# Designing a minibinder against a Zooshikella ganghwensis transposase

The target is a transposase from Zooshikella ganghwensis, possibly a single domain of it.

Target sequence: MINIKQLVNDEQCYQFIRQRRWPDGVSCPHCQSQQVEGNGNHQKQIARKRYRCLACHRGFDDLTLTIFSGHHQPLKVWILCLYLMGLNLSNQQIAQELDINKDDVQKMTSQLRESIWVRLFFNDPKALKYQLVTDFH

Starting binder sequence: NEERNVFIFFALRDLATIFSKEAIEELAEILENRGFAKAAEYLEFFLEVQERYEDGDDDEDAEEEFIRYMEEEEQ

Structure prediction before any mutation:
Amino acid sequence: MINIKQLVNDEQCYQFIRQRRWPDGVSCPHCQSQQVEGNGNHQKQIARKRYRCLACHRGFDDLTLTIFSGHHQPLKVWILCLYLMGLNLSNQQIAQELDINKDDVQKMTSQLRESIWVRLFFNDPKALKYQLVTDFH
Amino acid sequence: NEERNVFIFFALRDLATIFSKEAIEELAEILENRGFAKAAEYLEFFLEVQERYEDGDDDEDAEEEFIRYMEEEEQ
């Protein structure tokens, strides 16, 4: 069985996130300082970079203060989930295609609808104009 | 619903920076084989529209064409 998760590379997903979050270079999500140093990679998600802020001394990573942090689903699954939502697949259909639990998908799609993730991924004035009224199924 | 269809267009365009054209074509084939023919049609039409407007710096014509297509399919 062909699984659509094989169409996406983790490194590409993290590069996409970094480009959207920090087009001018990494900044601390807590204090907005650009005095940031690398601090290795996430232990299990090796494409996920870690950092340390030299101004406020807090650690963070590519996903800190996003809806993607703290979940065991990898970033590529979240991105595919959004893609399939945009193609008008139901939660049950998305769960089938990603081979994950339907209850997990329902939580993920609810969080994606409520989150600021549109601002992170769709850096286009027209897309941002519609973010307040966007409620797709 | 025009607002949803606009969001879908920009979501597809931005995510296409992650997916190659070949990956999107393969996804469309997978969706069609799984019975999601409408989703496959949207992906194929999205690729066709993007190819025709790819040389432009402005995606407004591509957006309008895709939205019109989506609205006609929902009637």
């Amino acid at each position: 069985m062909i699984n659509i998760k094989q169409l996406v590379n983790d490194e590409q997903c993290y590069q996409f996130i970094r480009q959207r979050r920090w087009p001018d270079g990494v900044s601390c999500p807590h204090c907005q300082s650009q005095q940031v140093e690398g601090n290795g990679n996430h232990q299990k998600q090796i494409a996920r970079k870690r950092y340390r802020c030299l101004a406020c001394h807090r650690g963070f990573d590519d996903l800190t203060l996003t809806i993607f942090s703290g979940h065991h689903q990898p970033l590529k699954v979240w991105i595919l989930c959004l893609y399939l939502m945009g193609l008008n697949l139901s939660n049950q259909q998305i769960a089938q295609e990603l081979d994950i639990n339907k209850d997990d998908v329902q939580k993920m799609t609810s969080q994606l609808r409520e989150s600021i993730w549109v601002r992170l991924f769709f850096n286009d004035p027209k897309a941002l104009k519609y973010q307040l009224v966007t409620d797709f199924h | 619903n025009e607002e949803r269809n606009v969001f879908i267009f920009f979501a597809l365009r931005d995510l296409a920076t992650i997916f190659s054209k070949e990956a999107i074509e393969e996804l469309a084939e997978i969706l069609e084989n799984r019975g999601f023919a409408k989703a496959a049609e949207y992906l194929e039409f999205f690729l066709e529209v993007q190819e025709r407007y790819e040389d432009g710096d402005d995606d407004e014509d591509a957006e309008e064409e895709f939205i019109r297509y989506m609205e006609e399919e929902e009637q």

All structures and binding changes here are computed, and none is confirmed by measurement.

## The first helix and its neighbours

Q: Is a binder with Ile18 to Phe and Phe19 to Met predicted to bind less or more avidly than the starting design, the initial parent sequence?

A: Less avidly. In the parent, Ile18 rests against target Phe16 and Ile79, and Phe19 against target Val8, Leu80 and Tyr83. The variant has no reliable pose, so neither substitution can be singled out.

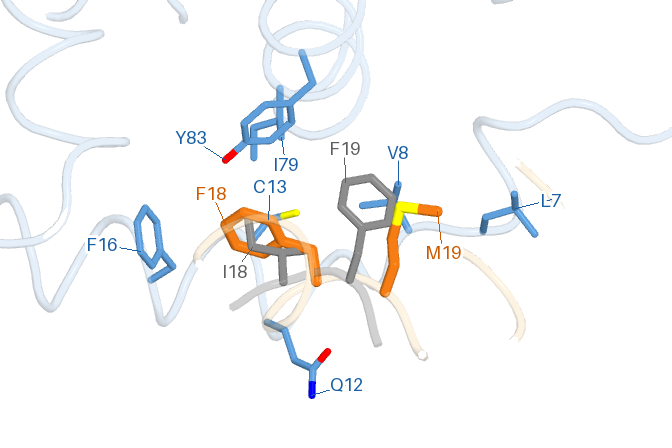
Ile18 to Phe and Phe19 to Met near target Val8, Phe16 and Tyr83, with old side chains gray, new ones orange and target residues blue. Here and below, any dashes link polar atoms that lie close in one sampled model; the text counts only contacts that most of the models share.

Q: Do Asp14 to Leu, Thr17 to Met, Leu27 to Phe and Ile30 to Arg strengthen predicted binding?

A: No, it gets weaker. Leucine cannot keep Asp14's salt bridge to target Arg20, and arginine brings charge to where Ile30 meets target Ile2 and Ile4. Either could hurt, but the model finds no dependable placement to show it.

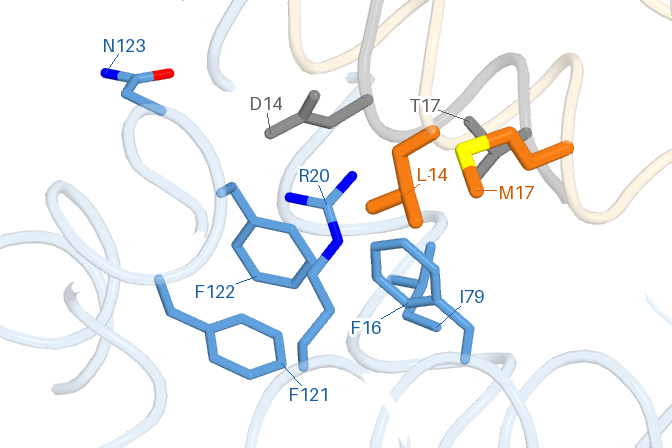
Asp14 to Leu and Thr17 to Met beside target Phe16, Arg20 and Phe122.

Q: How is a variant with Asn1 to Ser, Asp14 to Asn, Leu15 to Met and Phe36 to Arg predicted to rank against the parent sequence?

A: Above it, and it becomes the new parent. Asn14 trades the salt bridge to target Arg20 for a hydrogen bond, and also bonds to the target backbone at Phe121 and Phe122. Arg36 adds a hydrogen bond to target Gln96 and a salt bridge to Glu97, which phenylalanine cannot offer. Met15 stays on target Tyr83, and Ser1 makes no lasting contact. The new polar contacts plausibly explain the gain.

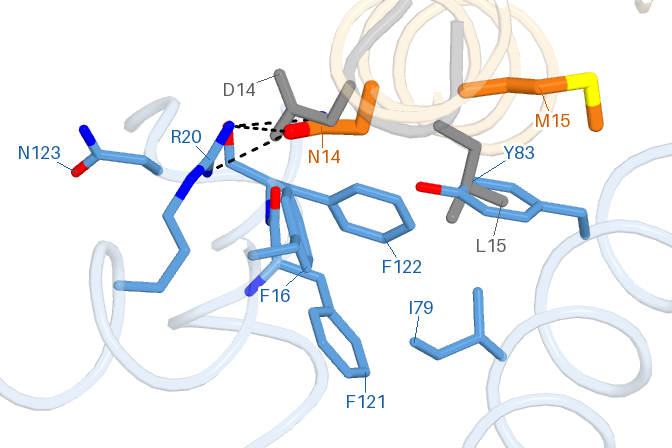
Asp14 to Asn and Leu15 to Met among target Arg20, Tyr83, Phe121 and Phe122.

Q: Are Glu2 to Tyr, Ile30 to Ser, Arg34 to Leu and Glu63 to Asn expected to make binding less or more avid?

A: Less avid. They remove the charges that pair Arg34 with target Glu97 and Glu63 with target Lys126, and shrink the side chain covering target Ile2 and Ile4. With no trustworthy pose, these remain only possible causes.

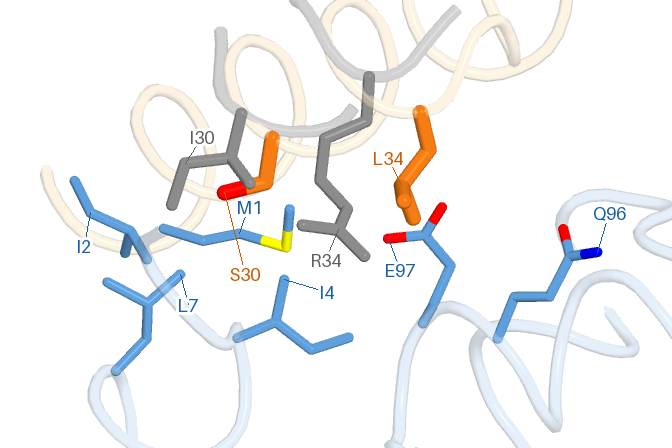
Arg34 to Leu and Ile30 to Ser, overlaid on the parent's pose, near target Ile2, Ile4 and Glu97.

## Around target Gly86, Phe16 and Phe122

Q: Do Ile8 to Thr and Thr17 to Glu strengthen modelled binding?

A: Yes, and both are carried forward. Thr8 still sits against target Gly86, but can also hydrogen-bond to its backbone. Thr17 only grazes target Phe16 and Arg20, whereas the longer Glu17 lies along the ring and forms a salt bridge with the arginine. Each appears to supply a missing polar partner.

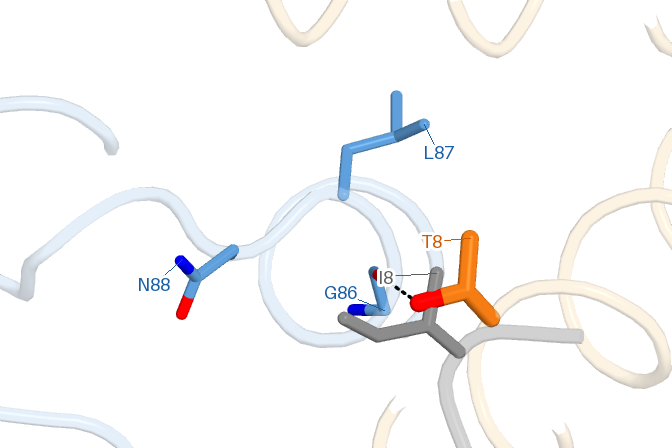
Ile8 to Thr beside target Gly86, Leu87 and Asn88.

Q: Where does the prediction place Glu17 to Val with Phe19 to Gln, relative to the parent sequence?

A: Far below it. Valine cannot pair with target Arg20, and glutamine puts a polar group where Phe19 meets target Val8 and Leu80. Both look like poor matches, though the variant's pose is too uncertain to tell.

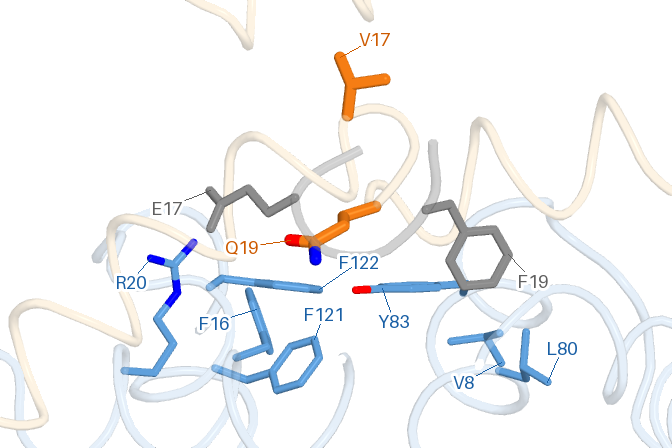
Phe19 to Gln and Glu17 to Val, overlaid on the parent's pose, near target Val8, Arg20 and Leu80.

Q: With Glu2 to Lys, Phe7 to Glu, Asn14 to Gln and Glu26 to Asp, is computed binding less or more avid?

A: Less avid. Phe7 lies against target Leu82, Met85 and Phe122, a nonpolar patch that Glu7 abandons. Gln14 keeps the hydrogen bond to target Arg20 but loses Tyr83 and Phe121, and the shorter Asp26 hardly reaches target Leu7. Lost packing is the likely cost.

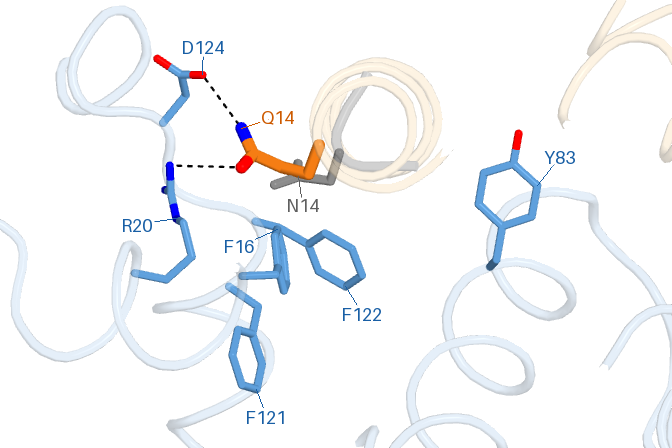
Asn14 to Gln among target Phe16, Arg20, Tyr83 and Phe122.

Q: Are Phe10 to Met and Leu31 to Lys predicted to strengthen binding?

A: No, it gets much weaker, and the binder shifts. Met10 only brushes target Phe122 and Asp124, where Phe10 sits firmly, and binder Phe7 also loses Phe122. Position 31 moves from target Glu97 to Leu87, which may be an uncomfortable neighbour for a charged lysine.

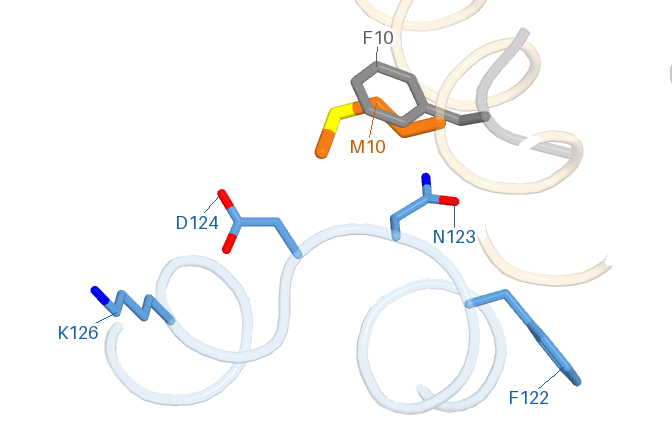
Phe10 to Met near target Phe122, Asn123 and Asp124.

## Around target Tyr83, Leu87 and Leu7

Q: How should Phe10 to Lys, Ala11 to Ile and Ala39 to Trp be ranked against the parent sequence in predicted binding?

A: Below it, despite new contacts. Lys10 forms a salt bridge with target Asp124 but leaves Phe122. Ile11 fills in against target Tyr83, Gly86 and Phe122, and Trp39 against Leu87 and Leu89. Meanwhile binder Tyr42 and Leu43 lose target Leu87, and Thr8 its packing on Gly86, suggesting that added bulk displaces neighbours.

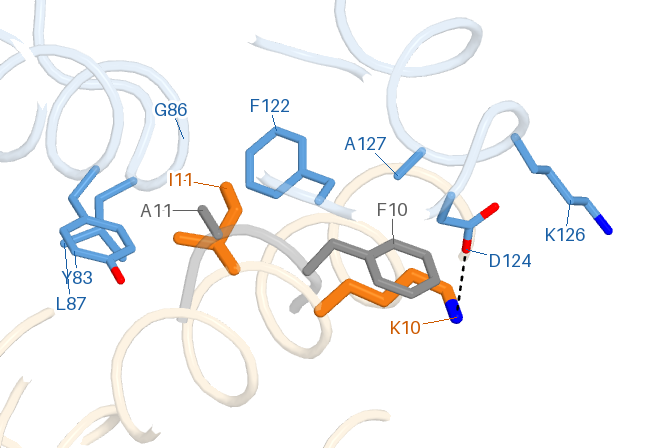
Phe10 to Lys and Ala11 to Ile near target Tyr83, Gly86, Phe122 and Asp124.

Q: Do Leu31 to His and Leu43 to Phe give less or more avid binding in the model?

A: Less avid. His31 leaves target Glu97 to hydrogen-bond with Tyr83, and Phe43 moves from target Leu87 to the same tyrosine. Binder Asn14 and Met15 lose their backbone hydrogen bonds to it, so the new contacts may come at the expense of established ones.

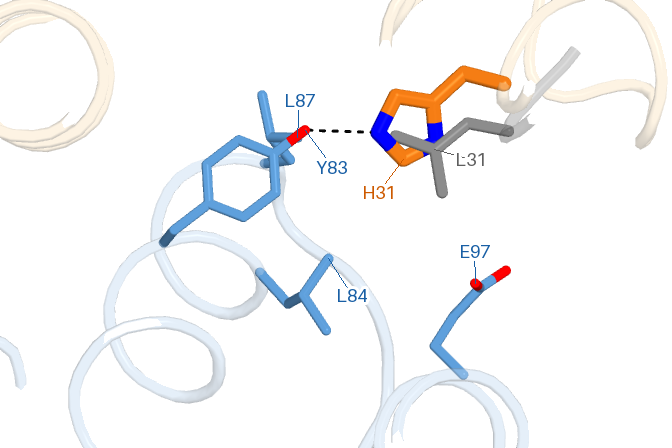
Leu31 to His near target Tyr83, Leu87 and Glu97.

Q: Do Met15 to Phe and Leu31 to Tyr strengthen computed binding?

A: No, it weakens. Phe15 reaches beyond target Tyr83 to Phe16, Ile79, Leu82 and Phe121, though without Met15's backbone hydrogen bond. Tyr31 adds target Leu84 and Leu87, while binder Arg34 stops packing against Glu97. The contacts do not clearly explain the decline.

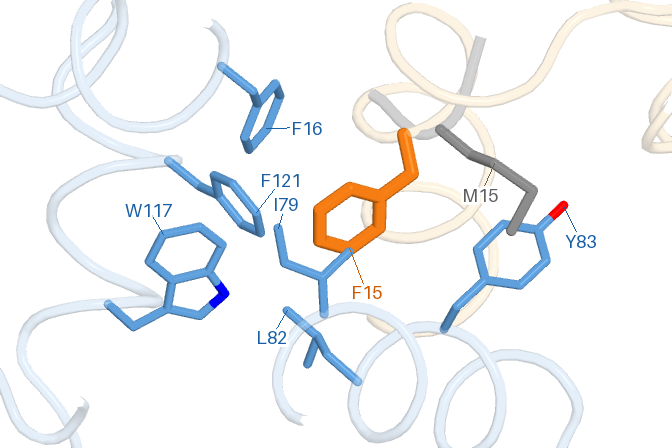
Met15 to Phe among target Phe16, Ile79, Tyr83 and Phe121.

Q: Where are Phe19 to Met, Ala23 to Thr and Glu26 to Lys expected to rank against the parent sequence?

A: Above it, so all are carried forward. Met19 keeps target Val8 and exchanges Leu80 for Tyr83. Thr23 settles on target Leu7, which alanine scarcely reaches; Lys26 stays there, and binder Ile30 joins them. Better coverage of Leu7 may be the benefit. Met19 also features in the weaker first trial, so its effect evidently depends on, or is masked by, other substitutions.

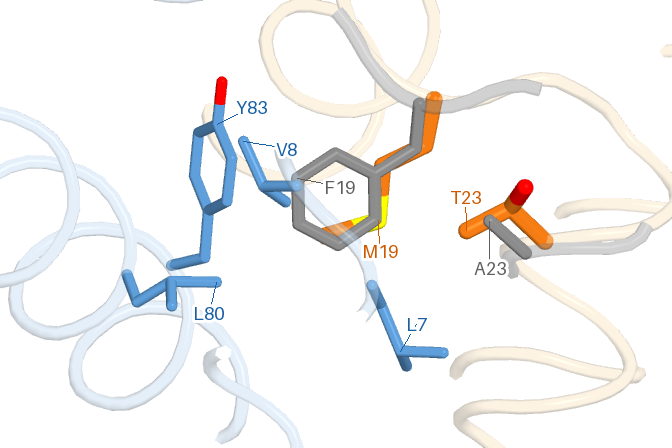
Phe19 to Met and Ala23 to Thr beside target Leu7, Val8 and Tyr83.

Q: Is a variant with Glu17 to Tyr, Ile18 to Asn and Leu27 to Phe predicted to bind less or more avidly?

A: Much less avidly, with no credible pose. It gives up the salt bridge to target Arg20, puts a polar residue where Ile18 meets target Phe16 and Ile79, and enlarges the side chain facing target Ile4 and Leu7. Any of these could contribute.

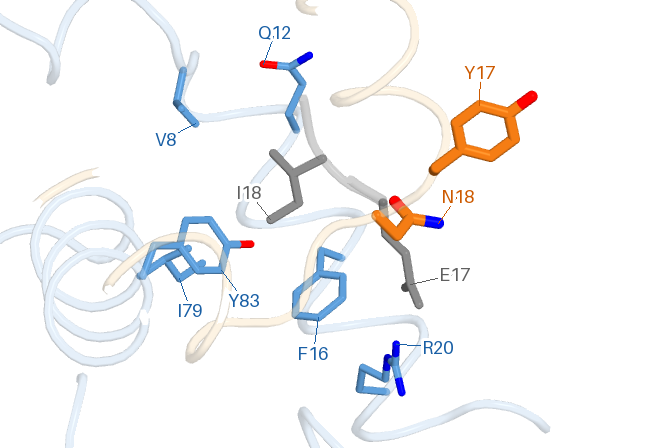
Ile18 to Asn and Glu17 to Tyr, overlaid on the parent's pose, near target Phe16, Arg20 and Ile79.

## The charged rim and the helix faces

Q: Do Arg4 to Asn and Arg36 to Ile strengthen predicted binding?

A: No, it gets far weaker. In the parent, Arg4 hydrogen-bonds to the backbone of target Met85, and Arg36 engages target Gln96 and Glu97. Asparagine probably lacks the reach, and isoleucine has no polar group, but the variant cannot be placed reliably.

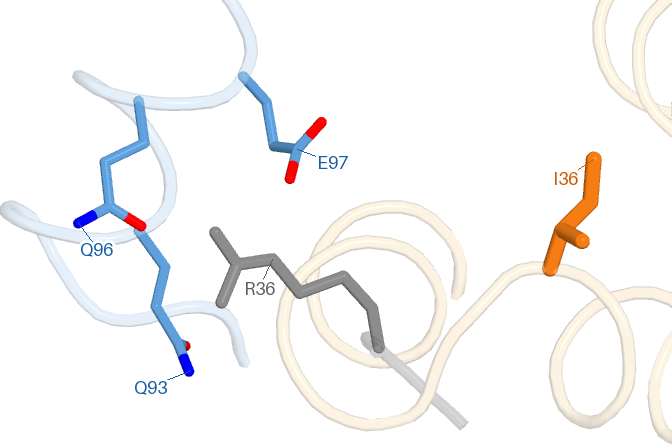
Arg36 to Ile, overlaid on the parent's pose, near target Gln93, Gln96 and Glu97.

Q: How does the model rank Arg4 to Met with Arg34 to Glu against the parent sequence?

A: Far below it, again without a settled pose. Methionine cannot donate Arg4's hydrogen bond, and Glu34 would face target Glu97 with a like charge. Both this trial and the previous one replace Arg4, so neither isolates the arginines near Glu97.

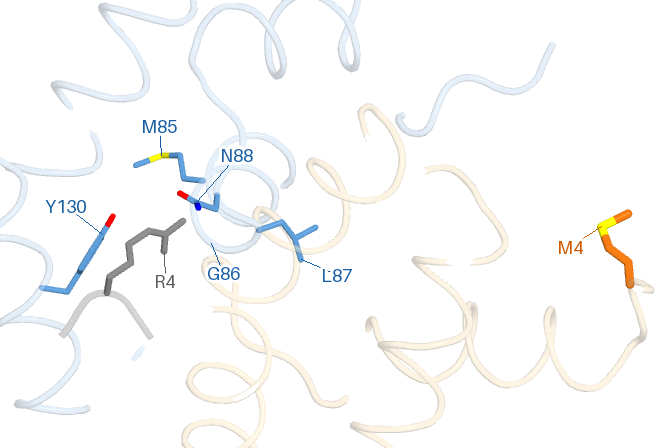
Arg4 to Met, overlaid on the parent's pose, near target Met85, Gly86 and Asn88.

Q: Are Met15 to Ser and Glu63 to Trp expected to make binding less or more avid?

A: Less avid. Ser15 still touches target Tyr83, but Trp63 loses the salt bridge to target Lys126. The binder shifts, bringing Phe7 against target Leu112 and Arg113, perhaps because the original placement has less to hold it.

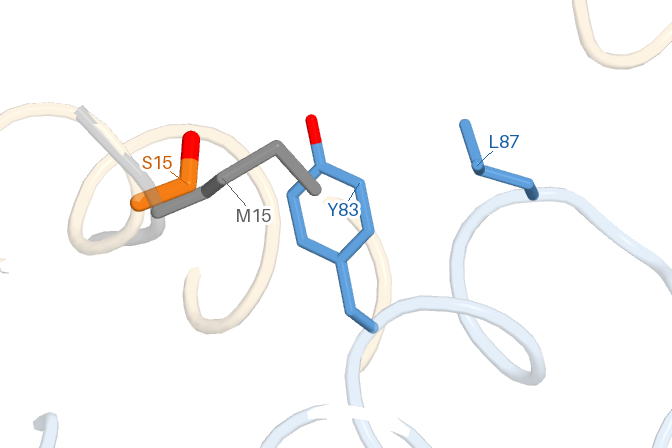
Met15 to Ser beside target Tyr83 and Leu87.

Q: Do Glu3 to Met and Leu43 to Met strengthen modelled binding?

A: No, it stays about the same, and the parent is kept. Position 3 has no persistent target contact either way, and Met43 takes over leucine's place on target Leu87, a conservative nonpolar exchange.

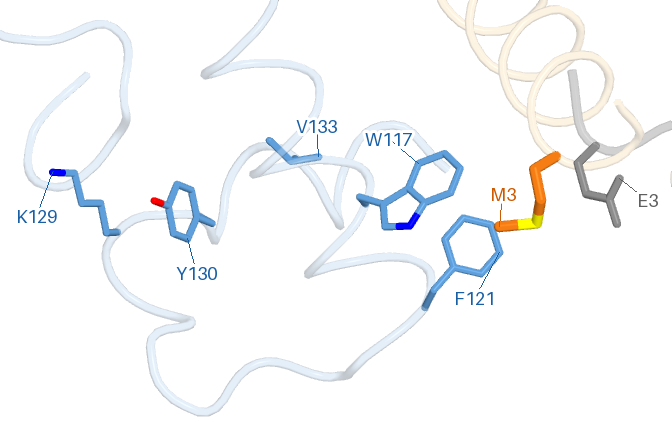
Glu3 to Met near target Lys129, Tyr130 and Val133.

Q: How are Ala39 to Val and Leu43 to Val predicted to rank against the parent sequence?

A: Level with it, so the parent stays. Both valines touch target Leu87, and Val39 also reaches Leu89, while binder Phe7 loses target Leu82 and Met85. Gains and losses may cancel.

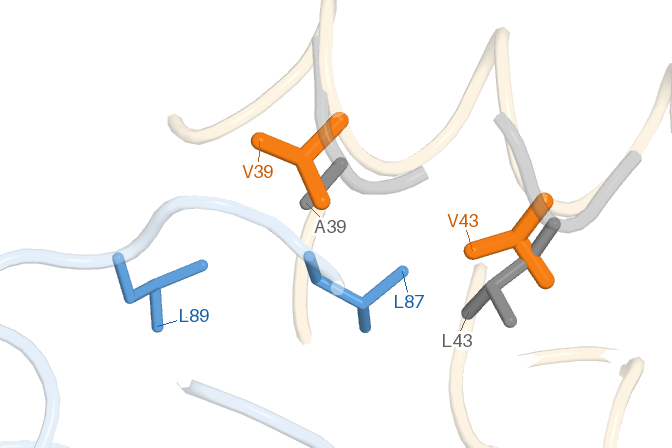
Ala39 to Val and Leu43 to Val against target Leu87 and Leu89.

Q: With Phe10 to Met and Leu27 to His, is predicted binding less or more avid?

A: More avid, and both are kept. His27 retains target Ile4, gives up Leu7, and both packs against and hydrogen-bonds to target Tyr83. That bond may matter, since Phe27, which cannot make it, appears only in weaker variants. Met10 holds target Phe122 but releases Asp124. Its success here casts suspicion on Lys31 in the earlier Met10 trial, although the parent has changed since.

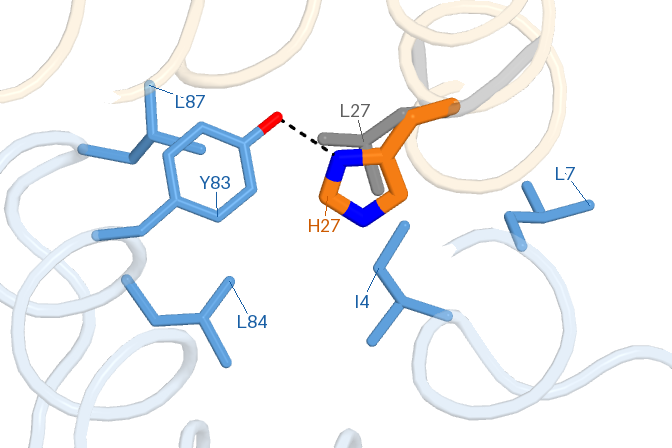
Leu27 to His among target Ile4, Leu7 and Tyr83.

## The whole interface

That variant is the best design overall, predicted to bind far better than the start, with a confidently modelled interface.

Final binder sequence: SEERNVFTFMALRNMAEIMSKETIEKHAEILENRGRAKAAEYLEFFLEVQERYEDGDDDEDAEEEFIRYMEEEEQ

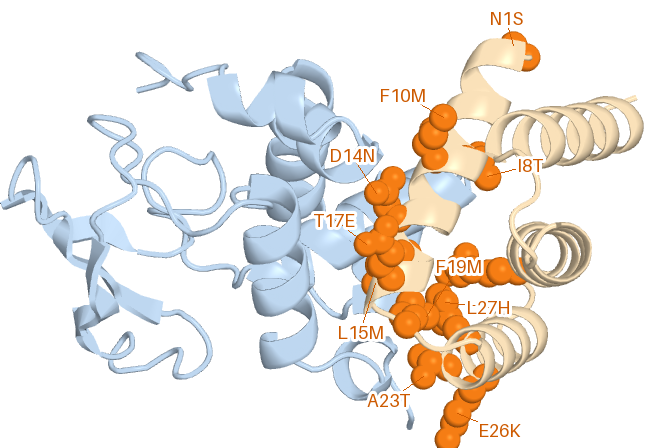
The final complex, with the target pale blue, the binder pale orange and side chains that differ from the start as orange spheres.

The predictions favor a nonpolar centre edged with polar partners, though no substitution is tested alone. In the centre, binder Phe7 and Met10 cover target Phe122; Leu12, Met15 and Met19 meet target Tyr83; and Ile18 rests on target Phe16 and Ile79. Binder Thr23 and Lys26 cover target Leu7, while Tyr42 and Leu43 lie on target Leu87, where methionine or valine at 43 also seems acceptable.

For polar contacts, they favor binder Arg4 and Thr8 bonding to the target backbone at Met85 and Gly86, Asn14 and Glu17 facing target Arg20, His27 bonding to target Tyr83, and Arg34 and Arg36 pairing with target Glu97.

They disfavor variants that remove those arginines or Glu17, put charged or polar residues at binder positions 7, 18, 19 or 30, replace Leu31 with lysine, histidine or tyrosine, or add aromatic bulk at 15, 39 or 43. Extra contacts seem to help most when they fit around the ones already there.